Client: What chemical problem does this site pose? The target is a CARD domain-containing protein from the Microgenomates group.

Its sequence: MTDKAKAKAIVTLENLRLVESEIFRVASRHGVKSVDELDNLITKGKLSEDKVGEDLFRLDHLISEKDRLEKELKKLSVKKSYAWKSLQDLL

The starting minibinder, of 93 residues: SLSPEEELAEFVKLQSKVLETMQALADKIFEDAEAEILKLKAAGAPKAEIQAVFDAFKARSDKLIEQFIDILIKYPGDTEKLEKAYNELVAQQ

Co-folded model of the target and the binder:
């Protein structure tokens, strides 16, 4: 792993930590741990949709960003493709 | 009793150590693969045998990288859990 690739991985991990912290903060405002739990409370009439509607959109966005960042980290497992491809070509 | 800033710096240092160890181990697997494949080619081994050796080394590298990335994702901001998982993963290598 190059110094540039390591720096990118550390930044991505820090962004992932911040996104997960914000997901927790937003969900905790409503006493829940997930978007699904929050949606259930609204459906059961225990929370006003007007009060929590923007938080639902924020949670959906944060979860999408979390998934993108996790995929970005997992792409590091294939970053050596040029080295392995070059070795394969020597076969 | 570390400040919040010192706790974050300690966690980031551990993340960097985990990534450095992963890189060193993956590089070693590649170097061993290259050496073994060149040795087999020089000995005139069949291409199918050399391909099987390549596939096995690549699978080891991919699995190792996946395992290290998985522990980095699993314990955000939790230095104690990340360090424990890291030590266990290193001990298995």
């Amino acid at each position: 792993m190059t110094d540039k690739a390591k720096a990118k991985a550390i930044v991505t991990l820090e962004n992932l930590r911040l996104v997960e912290s914000e997901i927790f903060r937003v969900a905790s405002r409503h006493g829940v741990k997930s978007v699904d739990e929050l949606d259930n409370l609204i459906t059961k009439g225990k929370l006003s949709e007007d009060k929590v509607g923007e938080d639902l959109f924020r949670l959906d966005h944060l979860i999408s960003e979390k998934d993108r960042l996790e995929k970005e980290l997992k792409k590091l497992s294939v970053k050596k493709s040029y080295a392995w491809k070059s070795l394969q070509d020597l076969l | 009793s570390l400040s919040p800033e010192e706790e974050l710096a300690e966690f980031v240092k551990l993340q960097s150590k985990v990534l450095e160890t992963m890189q060193a181990l993956a590089d070693k697997i590649f170097e061993d693969a290259e050496a073994e494949i060149l040795k087999l080619k020089a000995a005139g081994a069949p291409k199918a045998e050399i391909q099987a050796v390549f596939d096995a080394f690549k699978a080891r590298s991919d699995k190792l990288i996946e395992q290290f990335i998985d522990i980095l994702i699993k314990y955000p901001g939790d230095t104690e859990k990340l360090e424990k998982a890291y030590n266990e993963l290193v001990a298995q290598q």

Consultant: The site is mostly helical and mixes greasy side chains, such as the target's Leu13, Trp84 and Leu87, with charged ones, including Lys6, Glu14, Arg17, Glu20 and Lys80. The binder's two helices must cover the hydrophobic surface while leaving the charges either water or a partner. The structures and binding effects here are plausible, but they are computed, not measured. Each variant is built from and compared with the best design so far, called the reference.

Client: What happens with lysine in place of Asp27 and tyrosine in place of Phe54 in the binder?

Consultant: Predicted affinity is about the same, so the start remains the reference. Position 27 loses its salt bridge to the target's Lys80, while Tyr54 keeps the old ring's packing and adds a hydrogen bond to the backbone of target Trp84. The effects may cancel, or both may be small.

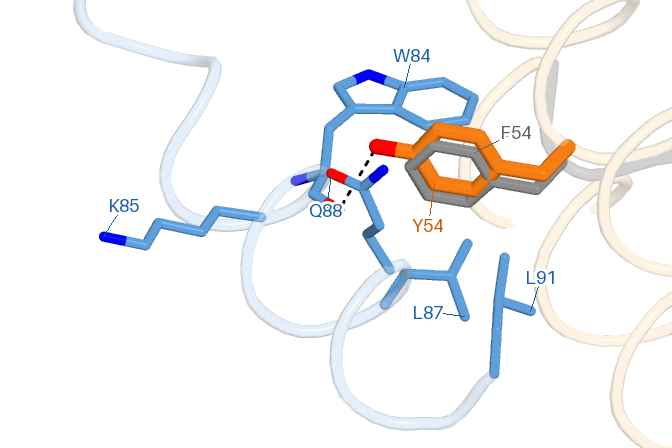
Tyrosine (orange) in place of Phe54 (gray), with target residues including Trp84, Leu87, Gln88 and Leu91 in blue. Dashes in these pictures mark polar contacts in a single prediction; some don't hold up in repeat predictions, and the text doesn't count them.

Client: And tyrosine in place of Ile50, with phenylalanine in place of Ile73?

Consultant: Predicted affinity decreases. In the reference, Ile50 touches the target's Leu91, and Ile73 sits among its Leu16, Glu70, Leu73 and Lys74. Larger rings might crowd these spots, but the modelled complex is too uncertain to show new contacts.

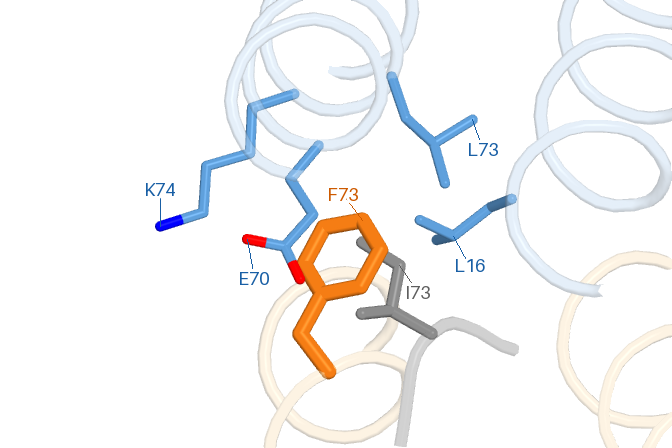
Phenylalanine in place of Ile73, with target Leu16, Glu70, Leu73 and Lys74.

Client: What about lysine in place of Glu34 and asparagine in place of Phe57?

Consultant: Predicted affinity increases, and this becomes the reference. Position 34 still rests against the target's Leu87, and position 57 against its Trp84. Elsewhere, binder Ile65 gains target Lys80, and binder Ile37 loses target Leu91. These contacts do not explain the gain, and neither replacement can be credited alone.

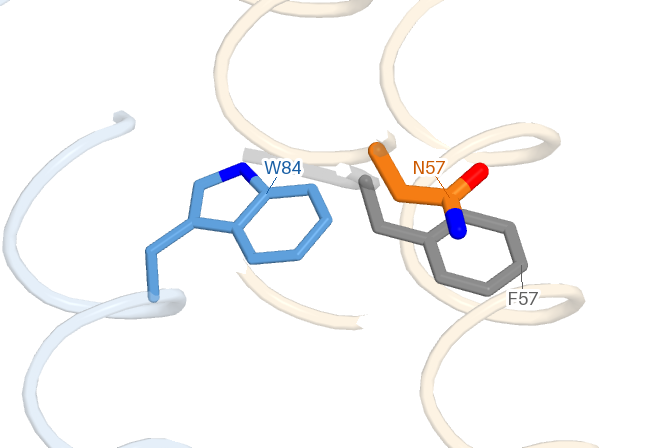
Asparagine in place of Phe57, beside target Trp84.

Client: Tryptophan in place of Phe11, together with isoleucine in place of Leu19?

Consultant: The pair decreases predicted affinity. On the binder's first helix, Trp11 reaches the target's Arg17, whereas Phe11 has no steady partner. Ile19, however, keeps target Met1 but loses Ala9 and Ile10. Branching near the backbone may fit poorly there, though the effects are not separated.

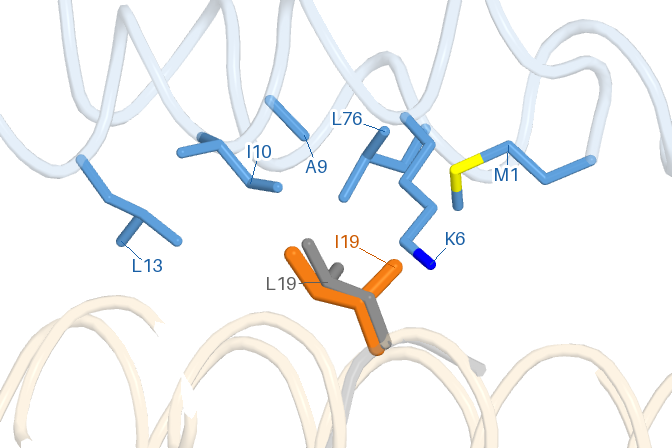
Isoleucine in place of Leu19, with target Met1, Ala9 and Ile10.

Client: How about methionine in place of Lys58 and histidine in place of Pro76?

Consultant: Predicted affinity decreases here. Met58 still lies against the target's Trp84, and His76, in a loop, touches target Leu13 as well as Arg17. But the binder's Gln15 and Ile29 lose their packing, and its Gln23 loses a hydrogen bond to target Met1, so the cost may be spread along the interface.

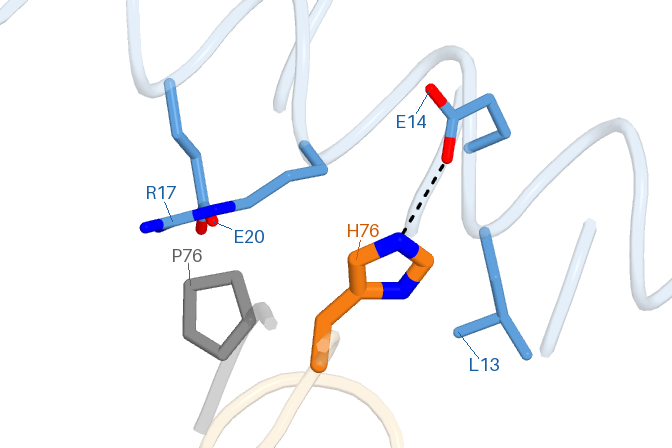
Histidine in place of Pro76, near target Leu13 and Arg17.

Client: What comes of aspartate in place of Gln23 and histidine in place of Phe54?

Consultant: An increase in predicted affinity, so both join the reference. Asp23 retains glutamine's packing and backbone hydrogen bond with the target's Met1 and adds a salt bridge to its Lys80. His54, on the second helix, preserves the ring packing while hydrogen bonding to target Gln88 and the backbone of Trp84. Each adds polar partners without giving up contact, so either could contribute.

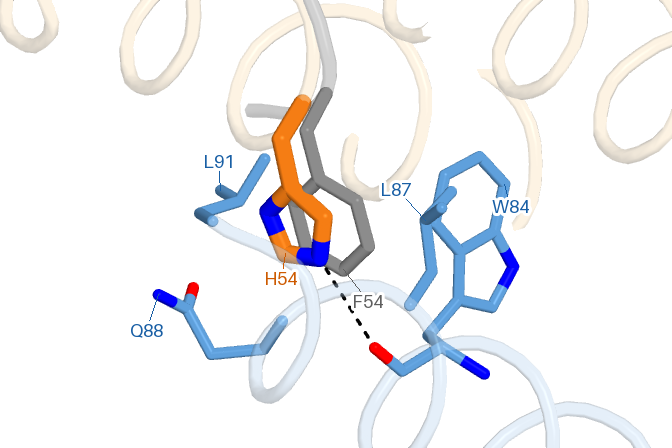
Histidine in place of Phe54, among target Trp84, Leu87, Gln88 and Leu91.

Client: And tryptophan in place of Asp23, with phenylalanine in place of Asn57?

Consultant: This variant decreases predicted affinity. Trp23 lies against the target's Met1, Lys6 and Ala9 but gives up the hydrogen bond and salt bridge. Phe57 touches target Trp84 as asparagine does, while binder His54 loses its bond to target Gln88. The lost polar pairing is a plausible cause.

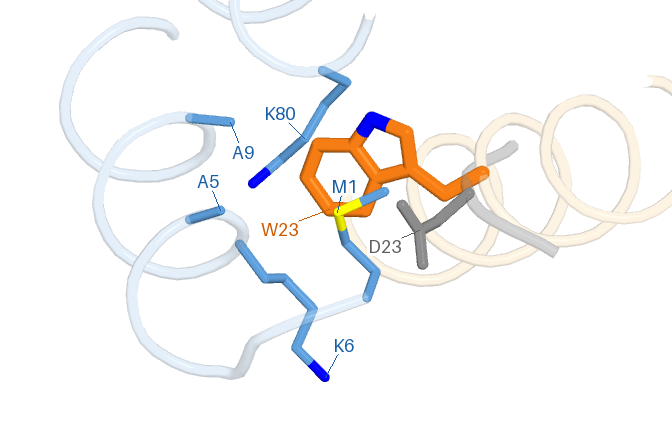
Tryptophan in place of Asp23, with target Met1, Lys6, Ala9 and Lys80.

Client: What about leucine in place of Asp23, alone?

Consultant: Predicted affinity again decreases. Leu23 touches the target's Thr2 and Lys6, but its side chain cannot bond to the Met1 backbone or pair with Lys80. Some packing shifts elsewhere too. This suggests that aspartate's polar contacts are worth more here than hydrophobic bulk.

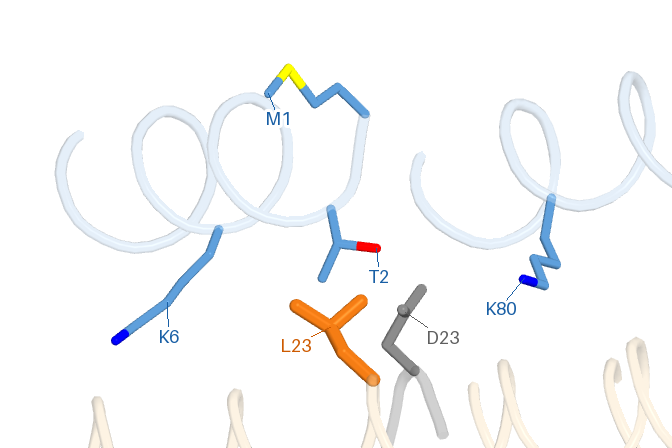
Leucine in place of Asp23, with target Met1, Thr2, Lys6 and Lys80.

Client: Methionine in place of Leu19?

Consultant: Predicted affinity decreases sharply. Leu19 nestles among the target's Met1, Lys6, Ala9 and Ile10, whereas methionine keeps only Ala9 of these and reaches toward Leu13. Both side chains are hydrophobic, so shape seems to be what matters.

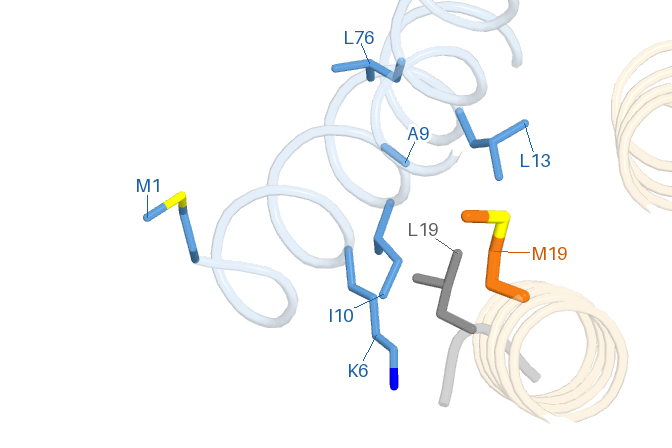
Methionine in place of Leu19, with target Met1, Lys6, Ala9, Ile10 and Leu13.

Client: And tyrosine in place of Leu19, with arginine in place of Lys41?

Consultant: There is a large decrease in predicted affinity. Arg41 keeps the hydrogen bond to the backbone of target Leu90. Tyr19 trades target Lys6 for Leu13, and binder Asp23 loses its hydrogen bond to target Met1. The bulky ring is the likelier cause, given the other variants at 19, although arginine is not tested alone.

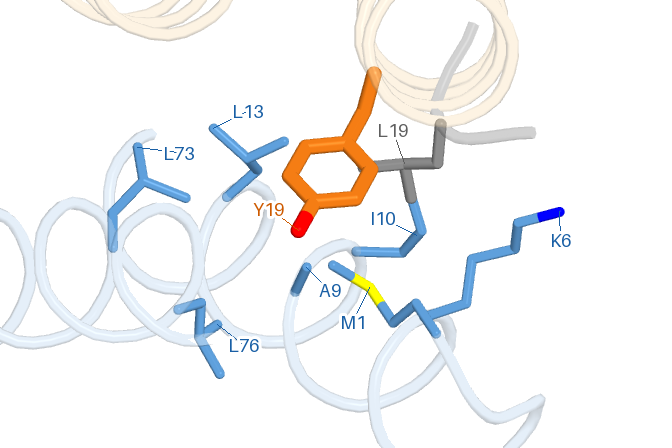
Tyrosine in place of Leu19, with target Met1, Lys6, Ala9, Ile10 and Leu13.

Client: What do leucine in place of Phe30 and valine in place of Lys34 do?

Consultant: They leave predicted affinity essentially unchanged, and the reference stands. Leu30 keeps the target's Trp84 but loses its Ala83 and Leu87, while Val34 still touches that leucine. The full reach of Phe30 appears dispensable, at least in this pairing.

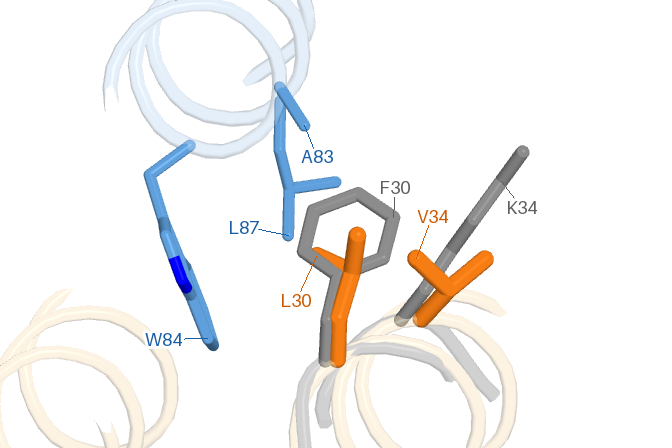
Leucine in place of Phe30 and valine in place of Lys34, with target Ala83, Trp84 and Leu87.

Client: Arginine in place of Phe11?

Consultant: Predicted affinity increases greatly, making this the reference. Where phenylalanine has no lasting contact, Arg11 forms a salt bridge with the target's Glu14 and lies against its Arg17. The new pairing apparently outweighs repulsion between the arginines. Binder Ile73 and Pro76 also pick up target Lys74 and Leu16, respectively.

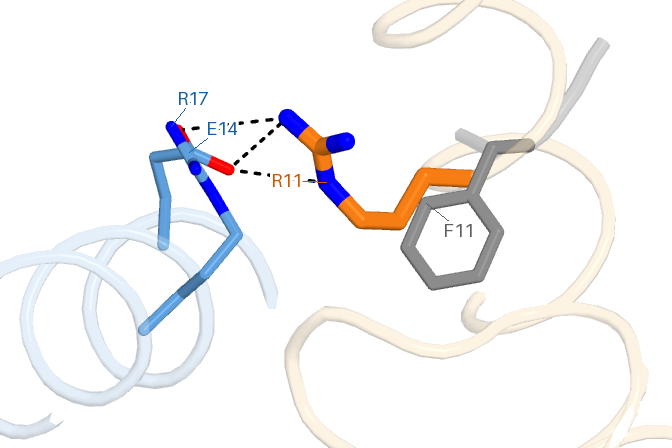
Arginine in place of Phe11, beside target Glu14 and Arg17.

Client: How does glutamine in place of Ser61 fare?

Consultant: Predicted affinity holds about level, so serine stays. Both touch the target's Trp84, and glutamine also hydrogen bonds to it and reaches Lys80. However, binder Ile29 loses target Trp84, and binder His54 loses its bond to target Gln88, which may offset the additions.

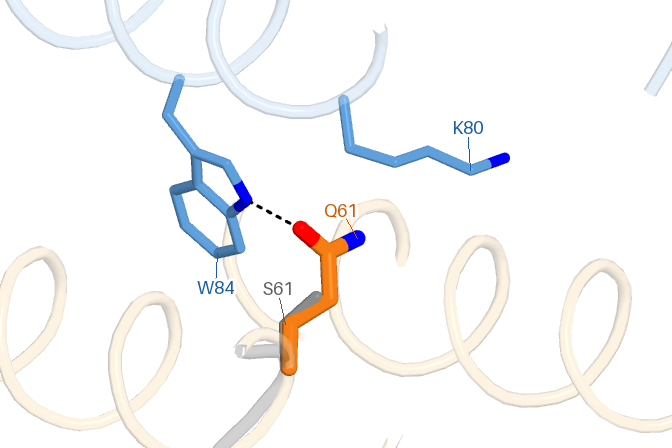
Glutamine in place of Ser61, with target Lys80 and Trp84.

Client: Glutamine in place of Asp27, plus phenylalanine in place of Ile50?

Consultant: No clear change in predicted affinity follows, and neither is kept. The salt bridge to the target's Lys80 becomes a hydrogen bond, and Phe50 touches target Leu91 as isoleucine does. Position 27 does not seem to require a charge.

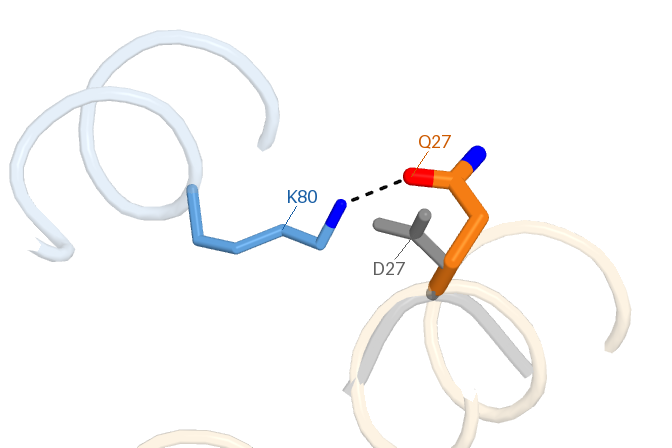
Glutamine in place of Asp27, beside target Lys80.

Client: What about leucine in place of Ile65 and aspartate in place of Pro76?

Consultant: Predicted affinity is much the same, and the reference stays. Leu65 retains the target's Ser77 and Lys80. Asp76 trades target Leu16 for Leu13 and hydrogen bonds to the backbone of Arg17, but sits near the target's Glu20, where repulsion may cancel any benefit.

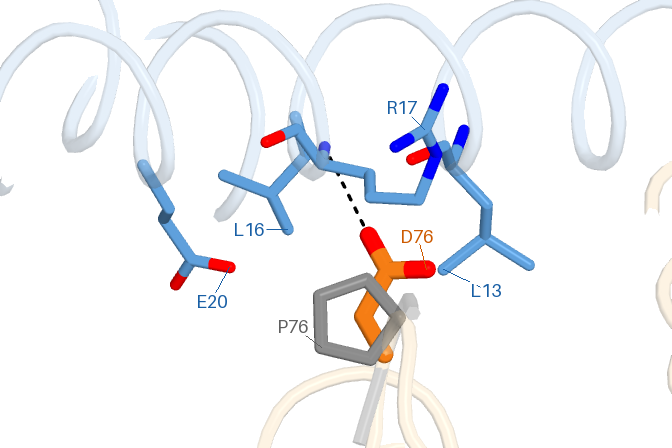
Aspartate in place of Pro76, with target Leu13, Leu16, Arg17 and Glu20.

Client: Arginine in place of Leu72?

Consultant: That decreases predicted affinity steeply. Leu72 covers the target's Leu13, whereas arginine touches its Leu16 and forms a salt bridge with its Glu20. The binder shifts on the target, separating binder Arg11 from target Glu14 and binder Val12 from target Ile10. The new charge pair seems a poor exchange for the original seating.

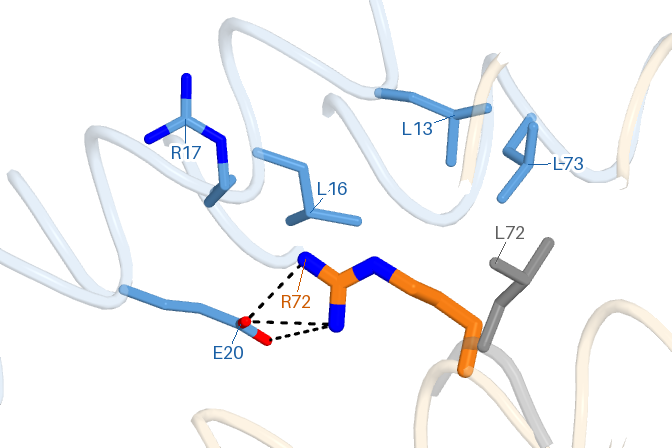
Arginine in place of Leu72, with the old binder overlaid on the new pose near target Leu13, Leu16 and Glu20.

Client: And glutamine in place of Leu8, with glutamate in place of Asp27?

Consultant: Predicted affinity stays roughly where it is, so neither is carried forward. Either side chain at position 8 only grazes the target's Glu14, and Glu27 preserves the salt bridge to target Lys80 despite its extra length.

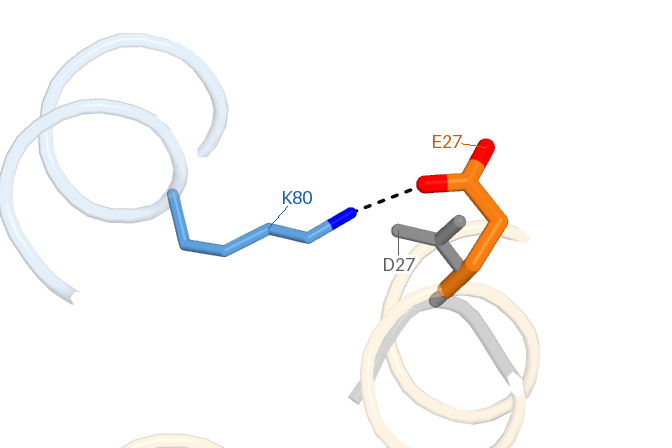
Glutamate in place of Asp27, beside target Lys80.

Client: Which design ranks highest overall?

Consultant: The one carrying Arg11, Asp23, Lys34, His54 and Asn57. Its predicted affinity is far above that of the start, and its interface is modelled with confidence.

Its sequence: SLSPEEELAERVKLQSKVLETMDALADKIFEDAKAEILKLKAAGAPKAEIQAVHDANKARSDKLIEQFIDILIKYPGDTEKLEKAYNELVAQQ

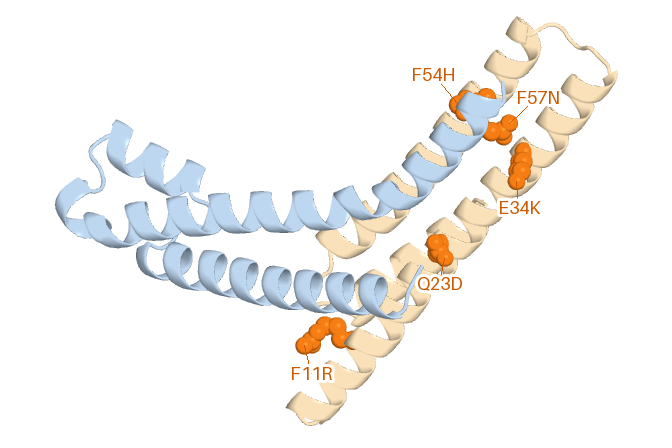
The whole final complex, with the target pale blue, the binder pale orange and the side chains that differ from the start as orange spheres.

Client: So what does this target want from a binder?

Consultant: The predictions favor closely fitted hydrophobic contacts with polar partners around them. Single replacements give the clearest support to arginine at binder position 11, opposite the target's Glu14; leucine at 19, against its Met1, Lys6 and Ala9; aspartate at 23, between its Met1 backbone and Lys80; and leucine at 72, over its Leu13.

Around the target's Trp84, Leu87 and Gln88, the favored design has a hydrogen-bonding histidine ring at binder position 54, with lysine at 34 and asparagine at 57, though these are supported only in pairs. Binder positions 8, 27, 30, 61 and 65 appear tolerant of the replacements tried.

The predictions argue against reshaping the binder's Leu19, making position 23 hydrophobic or putting arginine at 72, and, less certainly, against aromatic rings at 50 and 73 together. An added salt bridge or hydrogen bond is expected to help only if the surrounding fit survives.